User: The target is a phosphopantetheine-binding protein from Bacillota, possibly just one domain of it.

Target: MNDREEIKNKLNILLDELGLSEETDEGKKVNFEELDSIQIISAIVEIEECFDIEIPDEYLVAEFFENINHIVDVILELMRK

Starting antibody Fv: VH: EVQLVESGGGLVQPGGSLRLSCAASGFSFSRVLIVWVRQAPGKGLEWVAFIIIKTNRIYYADTMKGRFTISRDNSKNTLYLQMNSLRAEDTAVYYCTREDIKSGTAEVWGQGTLVTVSS VL: DIQMTQSPSSLSASVGDRVTITCSASSSINNLYWYQQKPGKSPKPWIYRTSSLQSGVPSRFSGSGSGTDFTLTISSLQPEDFATYYCQHFEGFTITFGQGTKVEIK

In silico complex, binder last:
């Protein structure tokens, strides 16, 4: 079972590979609010494959995409099931 | 070669049902989005529904909800659009399309199948 | 949902003319897609992500825009360009098409 830090590192690498990360003065971040739906769908599919999870549709709201730490929390929750 | 072939169109009375097929070849049913789009004679394009194949997530246009259902048969590499409670305004050529979710550039359209709803 | 309005609905033009078609969104969007359709044929993807030409699309076509206003431009119209052009946006889990612009021979 992966710990939180390992999941966060994998997620960051995955988002970089998808071209969804943006460099800032405070490090990398993802601006999910500016992505189109194909990019969001691609991210969901790759996250589910990477972590072998199924994200329920009720989680796929704007709040889910607001920050990486929230996504990590959801991944942790789903992996324990 | 990547191909999509729609079939199952025809003449049906109002209130009737019809099942369309979208047969896929030349690509893996994996990281693709399959979209149903229709076009009434002499009119523009209208989105009907789409499915994210890998996750089996299905989304419908509001006007189709409750009447149209997507299903799939992976053994035949085929999607179905079940259309119930058909109305005259459902008369259209129905297309299925395929988009590669990862690249976003390999979009393919079928040739379409005509559905006519008339008494 | 976002509404897409194309202008004009139709136009007549001569071979060699510069043609501009606009697509306006009801609120700000990041990217727009364009399709070309000839009578009796299925639509063809034409321009993706606002300004990138699909493979095989002639360089006389260009796409531009941001926010709510987007354009498709043909710098010198050719006989094979007479068609109907549709803009499209995919947002959330909803796909929206413009009503189309028919480009006809003058």
């Amino acid at each position: 079972m992966n710990d939180r830090e390992e999941i966060k590192n994998k997620l960051n690498i995955l988002l970089d590979e998808l071209g969804l990360s943006e460099e800032t003065d405070e490090g990398k971040k993802v601006n999910f609010e500016e992505l189109d739906s194909i990019q969001i769908i691609s991210a969901i599919v790759e996250i589910e494959e990477c972590f072998d999870i199924e994200i329920p549709d009720e989680y796929l709201v704007a709040e889910f995409f607001e920050n990486i730490n929230h996504i990590v929390d959801v991944i942790l929750e789903l992996m324990r099931k | 070669e990547v191909q999509l072939v729609e079939s199952g169109g025809g003449l049906v009375q109002p209130g009737g049902s019809l099942r369309l097929s979208c047969a896929a070849s030349g690509f893996s049913f994996s990281r693709v989005l399959i979209v149903w789009v229709r076009q009434a004679p002499g009119k523009g394009l209208e989105w009907v529904a789409f499915i994210i194949i890998k996750t089996n997530r299905i989304y419908y246009a509001d006007t189709m909800k409750g009447r149209f259902t997507i299903s799939r048969d992976n053994s035949k590499n085929t999607l179905y659009l079940q259309m119930n409670s058909l109305r005259a305004e459902d008369t259209a050529v129905y297309y299925c399309t395929r988009e590669d979710i990862k690249s976003g550039t390999a979009e393919v359209w079928g040739q379409g199948t005509l559905v006519t709803v008339s008494s | 949902d976002i509404q897409m309005t194309q202008s004009p609905s139709s136009l007549s033009a001569s071979v060699g003319d510069r043609v501009t078609i606009t697509c306006s969104a009801s609120s700000s969007i990041n990217n727009l897609y364009w399709y070309q359709q000839k009578p009796g044929k299925s639509p063809k993807p034409w321009i993706y992500r606002t300004s990138s030409l699909q493979s095989g699309v002639p360089s006389r076509f260009s796409g531009s825009g941001s926010g709510t206003d987007f354009t498709l431009t043909i710098s010198s119209l050719q006989p094979e360009d007479f068609a109907t052009y549709y803009c499209q946006h995919f947002e959330g889990f909803t796909i929206t098409f413009g009503q189309g612009t028919k480009v006809e021979i003058k």

What is the site like?

Reply: It centres on a helical stretch from Ser37 to Glu49, mixing hydrophobic and acidic side chains, with neighbouring residues on both sides. HC and LC mark the antibody's heavy and light chains, each numbered sequentially; unmarked residues are the target's. Every structure and binding outcome here comes from computation, not experiment.

User: Tighter or looser binding after HC Ile101 to Leu and LC Phe93 to Gln?

Reply: Tighter, by prediction, so both enter the parent sequence, the best so far. In CDR-H3, HC Leu101 keeps the hydrophobic contact with Ile41, adds Ile38, and hydrogen-bonds through its backbone to Ser42. In CDR-L3, LC Phe93 only grazes the target, whereas glutamine rests against Asp57. Either could be responsible.

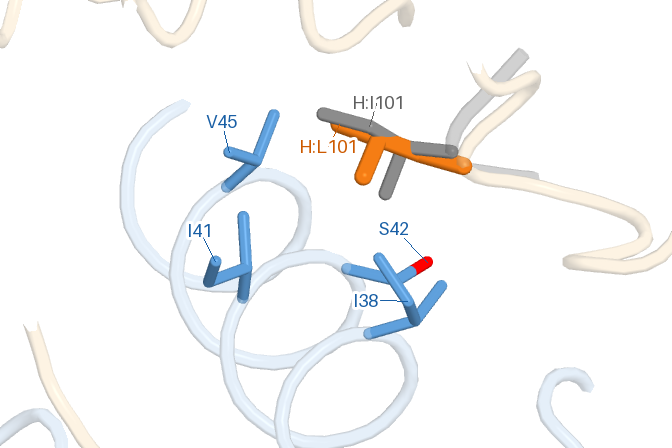
HC Ile101 to Leu beside Ile38, Ile41 and Ser42, with the old side chain gray, the new orange and target residues blue. Throughout, dashed lines are the polar contacts of just the one model drawn; the discussion ignores those that don't recur across predictions.

User: Is HC Ile52 to Leu, HC Arg57 to Ser and LC Arg49 to Phe an upgrade?

Reply: No, it's a large predicted downgrade, with no reliable placement on the target. In the parent sequence, HC Ile52 touches Ile41, HC Arg57 (CDR-H2) forms salt bridges with Glu48 and Asp57, and LC Arg49 (CDR-L2) pairs with Asp36. Removing positive charge opposite those acids is a plausible cause.

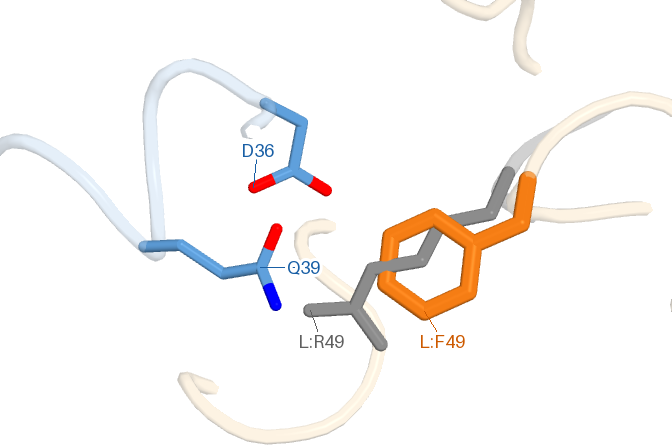
LC Arg49 to Phe near Asp36 and Gln39, with the variant overlaid on the earlier pose.

User: I'm worried HC Arg31 to Lys, HC Thr55 to Asn and LC Gly92 to Thr might wreck binding. Should I be?

Reply: No, they should enhance it, the predictions say, and all are kept. In CDR-H1, HC Lys31 preserves the salt bridges to Glu46 and Glu49. HC Asn55 trades contact with Val45 for a hydrogen bond to Glu48. Where glycine offers little, LC Thr92 nestles among Ser37, Ile40, Ile41 and Leu60, hydrogen-bonding to Ser37 and the Leu60 backbone.

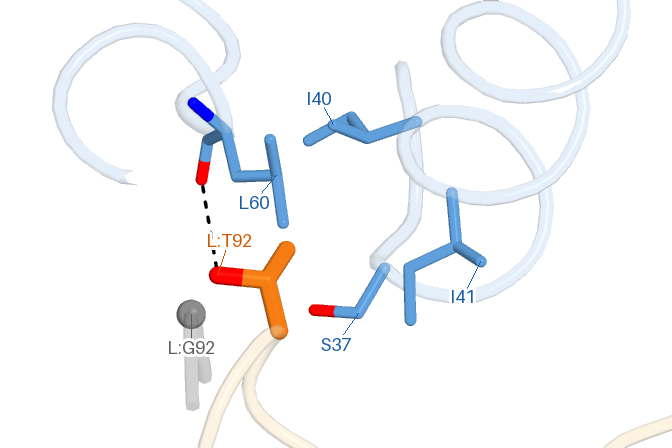
LC Gly92 to Thr with Ser37, Ile40, Ile41 and Leu60.

User: Tighter or looser after HC Leu101 to Asn and LC Arg49 to Tyr?

Reply: Much looser in the model, so neither stays. Polar HC Asn101 gives up Ile41 and the Ser42 hydrogen bond, while uncharged LC Tyr49 loses the Asp36 salt bridge.

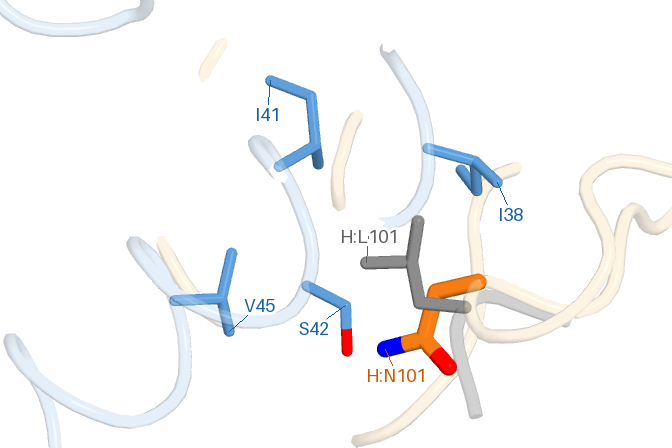
HC Leu101 to Asn near Ile38, Ile41 and Ser42.

User: Does HC Arg57 to Lys with LC Asn31 to Asp improve on the parent sequence?

Reply: No, it's a predicted downgrade. HC Lys57 holds Asp57 and the Ile55 backbone but lets go of Glu48 and Leu60. In CDR-L1, LC Asp31 puts negative charge beside Asp36, probably repelling it.

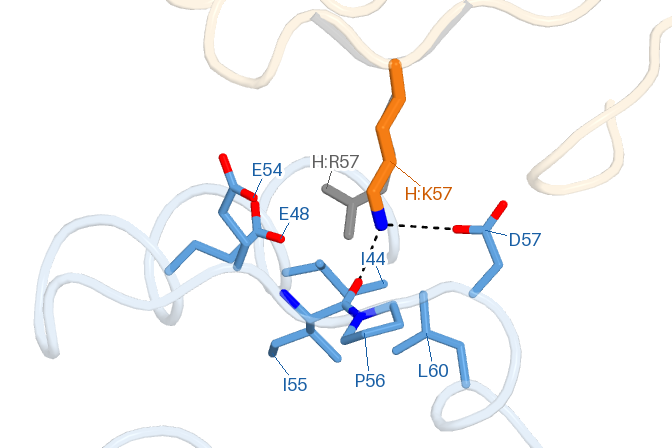
HC Arg57 to Lys with Glu48, Ile55, Asp57 and Leu60.

User: Should I worry about LC Asn31 to Phe and LC Tyr33 to Arg?

Reply: No, predicted binding improves, and both join the parent sequence. LC Asn31 touches only Asp36, but the broad phenylalanine ring lies along Glu34, Leu35 and Asp36. LC Arg49 also gains hydrogen bonds to Gln39 and the Glu34 backbone. LC Arg33, like the tyrosine, hardly reaches the target, so contacts reveal little about its role.

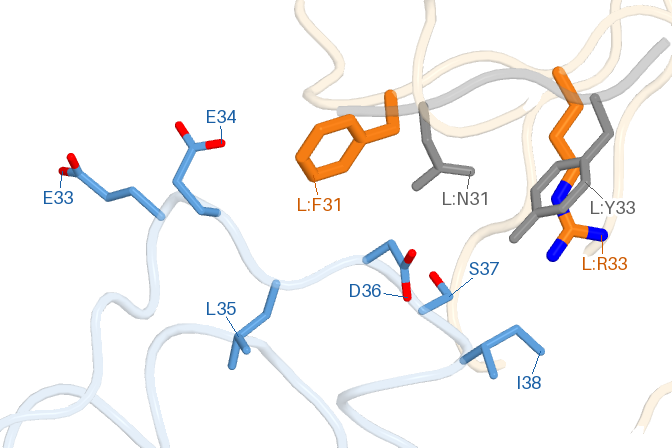
LC Asn31 to Phe and LC Tyr33 to Arg near Glu34, Leu35, Asp36 and Ile38.

User: Tighter or looser with HC Leu101 to Phe, LC Phe31 to Ala and LC Arg49 to His?

Reply: Looser, as modelled. HC Phe101 reaches Val45 but loses the Ser42 hydrogen bond. LC Ala31 seems too small to cover the loop, and LC His49 touches Asp36 without arginine's salt bridge or hydrogen bonds.

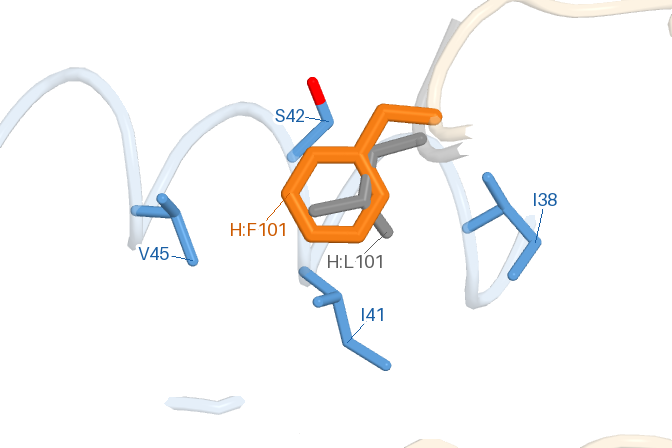
HC Leu101 to Phe beside Ile41, Ser42 and Val45.

User: Is LC Phe31 to Leu, LC Phe90 to Asn and LC Thr92 to Asn an upgrade?

Reply: No, it's a computed downgrade. LC Leu31 retains only Asp36. In CDR-L3, LC Asn90 hydrogen-bonds to Ser37 but abandons the ring's contacts with Ile38 and Ile41, and LC Asn92 merely brushes Val61. Less hydrophobic surface is probably buried.

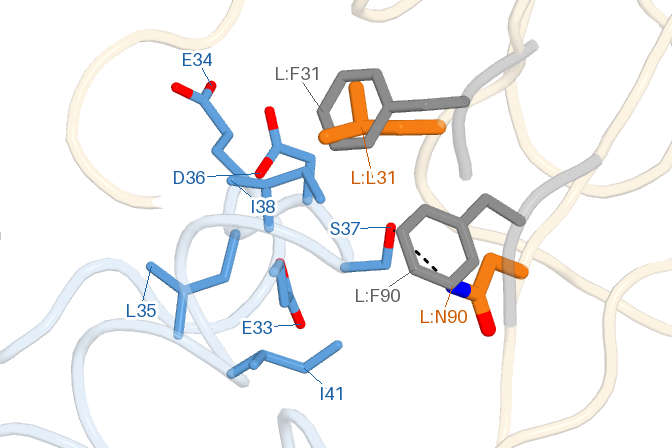
LC Phe31 to Leu and LC Phe90 to Asn near Asp36, Ser37, Ile38 and Ile41.

User: Could HC Ile52 to Met and LC Thr92 to Ile wreck binding?

Reply: Yes, it is predicted to worsen sharply. HC Met52 keeps Ile41 and adds Val45. LC Ile92 still meets Ile40 and Leu60 and reaches Val61, but loses Ser37, Ile41 and threonine's hydrogen bonds. Extra hydrophobic bulk may be a poor substitute for that fit.

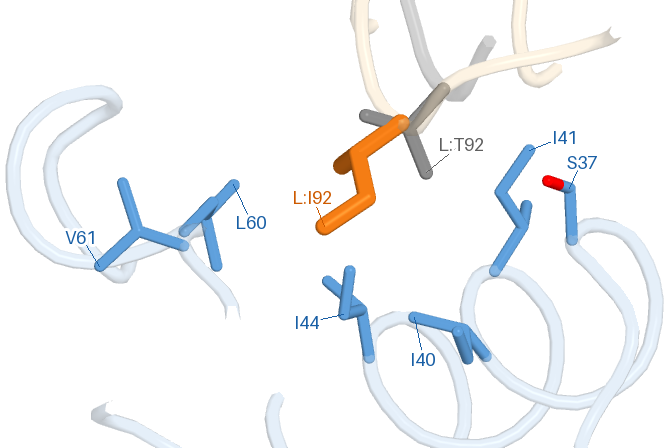
LC Thr92 to Ile among Ser37, Ile40, Leu60 and Val61.

User: Tighter or looser after HC Glu99 to Asn, LC Arg49 to Tyr and LC Phe90 to Tyr?

Reply: The prediction is looser. In CDR-H3, HC Asn99 loses glutamate's contact with Ile38. LC Tyr49 touches Asp36 without pairing charges, and LC Tyr90 keeps Ile38 but not Ile41. A new salt bridge from LC Arg33 to Asp36 apparently cannot compensate.

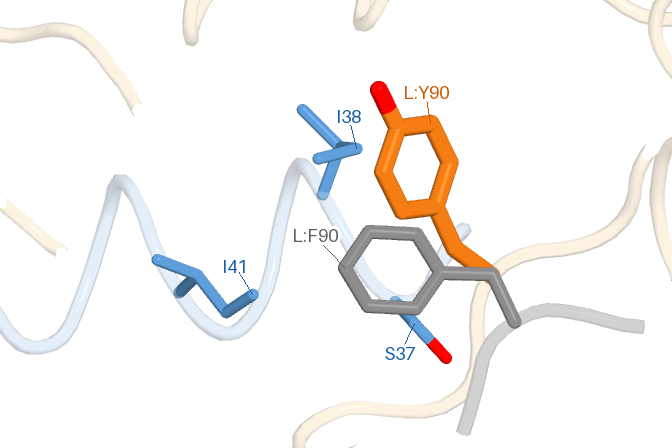
LC Phe90 to Tyr beside Ser37, Ile38 and Ile41.

User: Is HC Lys54 to Asp with LC Gln93 to Tyr an upgrade?

Reply: No, predicted binding falls. In CDR-H2, HC Asp54 still touches Val45, but a salt bridge with Glu49 becomes a likely repulsion. LC Tyr93 leans on Asp57 without the hydrogen bond that glutamine now makes to its backbone.

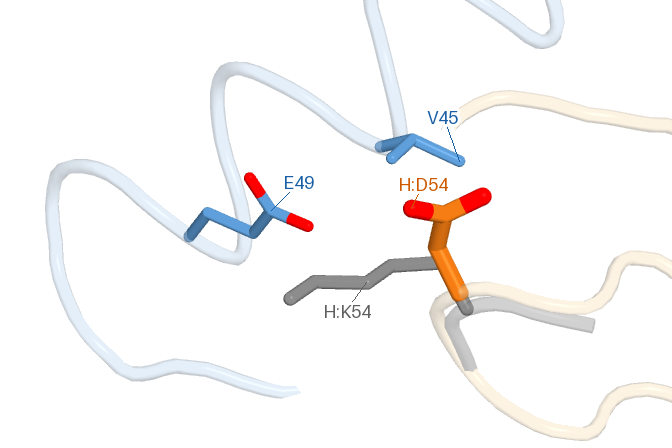
HC Lys54 to Asp with Val45 and Glu49.

User: I'm worried about LC Phe31 to Trp and LC Phe90 to His. Should I be?

Reply: No, they seem to leave predicted binding alone, and the parent sequence stands. LC Trp31 still covers Glu34 and Asp36 and hydrogen-bonds to the loop's backbone. LC His90 loses Ile41 but keeps Ile38 and adds a hydrogen bond to Ser37. Gains and losses may cancel.

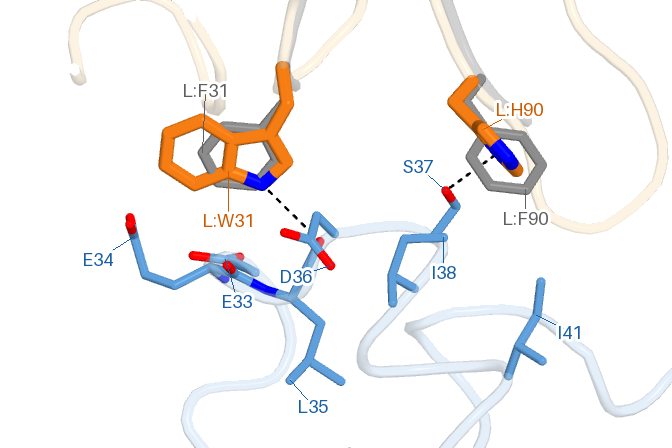
LC Phe31 to Trp and LC Phe90 to His near Glu34, Asp36, Ser37 and Ile38.

User: Tighter or looser with HC Lys31 to Arg and HC Lys54 to Arg?

Reply: Neither, really, in the model, so the lysines stay. HC Arg31 still pairs with Glu46 and Glu49, and HC Arg54 keeps Val45 and its Glu49 salt bridge. Charge appears to matter more here than which residue supplies it.

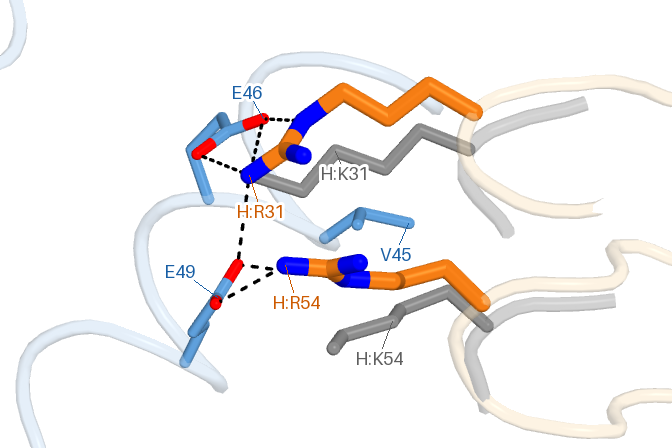
HC Lys31 to Arg and HC Lys54 to Arg with Val45, Glu46 and Glu49.

User: Is HC Glu99 to Phe with HC Leu101 to Asn an upgrade?

Reply: No, it's a steep predicted downgrade. HC Phe99 loses Ile38 and finds no lasting partner, while HC Asn101 again forfeits Ile41 and the Ser42 hydrogen bond. Both rounds with this asparagine fare badly, suggesting a need for a hydrophobic side chain.

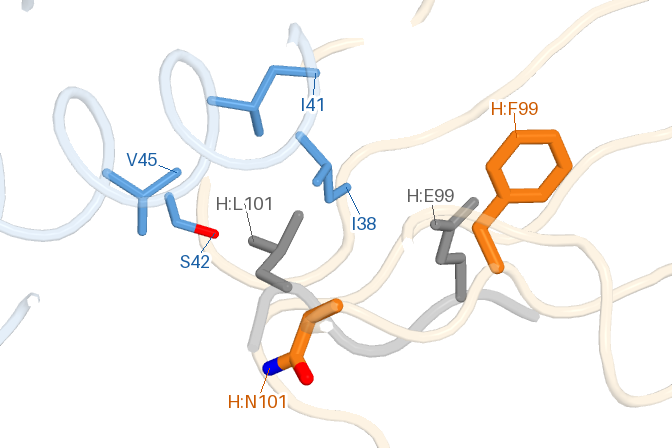
HC Glu99 to Phe and HC Leu101 to Asn near Ile38, Ile41 and Ser42.

User: Might HC Arg57 to Lys and LC Phe90 to Tyr harm binding?

Reply: Yes, it is predicted to worsen. This time HC Lys57 keeps the salt bridges, though not Leu60. LC Tyr90 again misses Ile41, and nearby LC Thr92 loses its hydrogen bonds. Even conservative replacements may disturb the fit here.

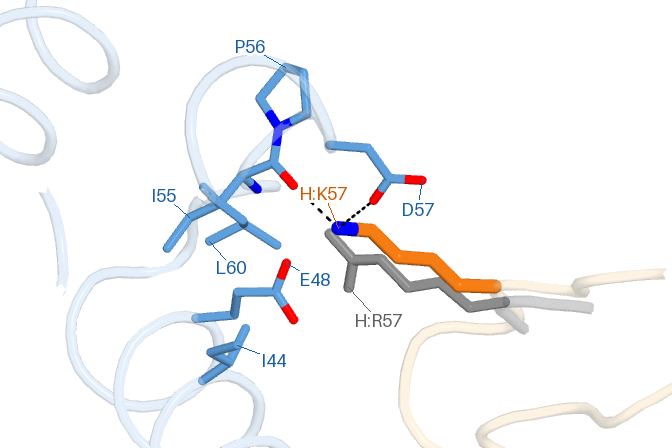
HC Arg57 to Lys beside Glu48, Asp57 and Leu60.

User: Tighter or looser after HC Leu33 to Phe and LC Thr92 to Phe?

Reply: Far looser, by prediction. In CDR-H1, HC Phe33 settles against Ile38 and Ile41, where leucine only skims Ile38. But LC Phe92 holds none of threonine's contacts, perhaps because the ring is too large for that niche.

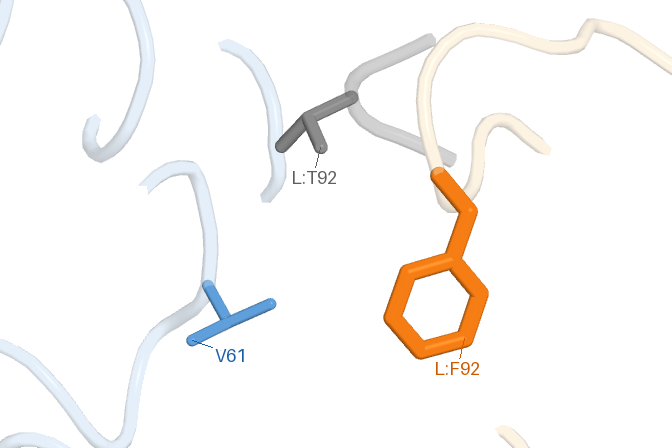
LC Thr92 to Phe near Val61, with the old binder overlaid on the new pose.

User: Which design comes out best?

Reply: The parent sequence from round six, carrying HC Lys31, Asn55 and Leu101 with LC Phe31, Arg33, Thr92 and Gln93. It is predicted to bind far better than the start, in a confidently modelled pose.

Final sequence: VH: EVQLVESGGGLVQPGGSLRLSCAASGFSFSKVLIVWVRQAPGKGLEWVAFIIIKNNRIYYADTMKGRFTISRDNSKNTLYLQMNSLRAEDTAVYYCTREDLKSGTAEVWGQGTLVTVSS VL: DIQMTQSPSSLSASVGDRVTITCSASSSINFLRWYQQKPGKSPKPWIYRTSSLQSGVPSRFSGSGSGTDFTLTISSLQPEDFATYYCQHFETQTITFGQGTKVEIK

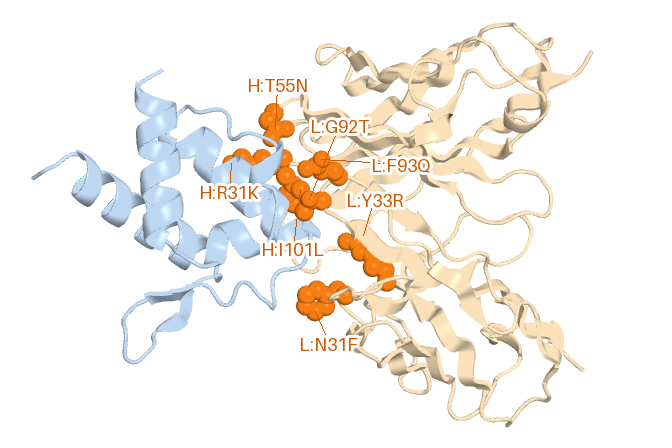
The final complex, target pale blue and binder pale orange, with side chains differing from the start as orange spheres.

User: So what does this target want from a binder?

Reply: The predictions favor a hydrophobic centre ringed by positive charge, though replacements always come in groups, so individual roles are inferred. HC Ile52, HC Leu101 and LC Phe90 cover Ile41, the last also reaching Ile38. Small, hydrogen-bonding LC Thr92 suits the niche between Ser37 and Leu60, and a large aromatic at LC 31 suits the Glu34 to Asp36 loop.

Around these, the predictions favor lysine or arginine at HC 31 and HC 54 for Glu46 and Glu49, arginine at HC 57 for Glu48 and Asp57, and arginine at LC 49 for Asp36. They argue against removing those charges, placing acids at HC 54 or LC 31, putting asparagine at HC 101, or enlarging LC 92.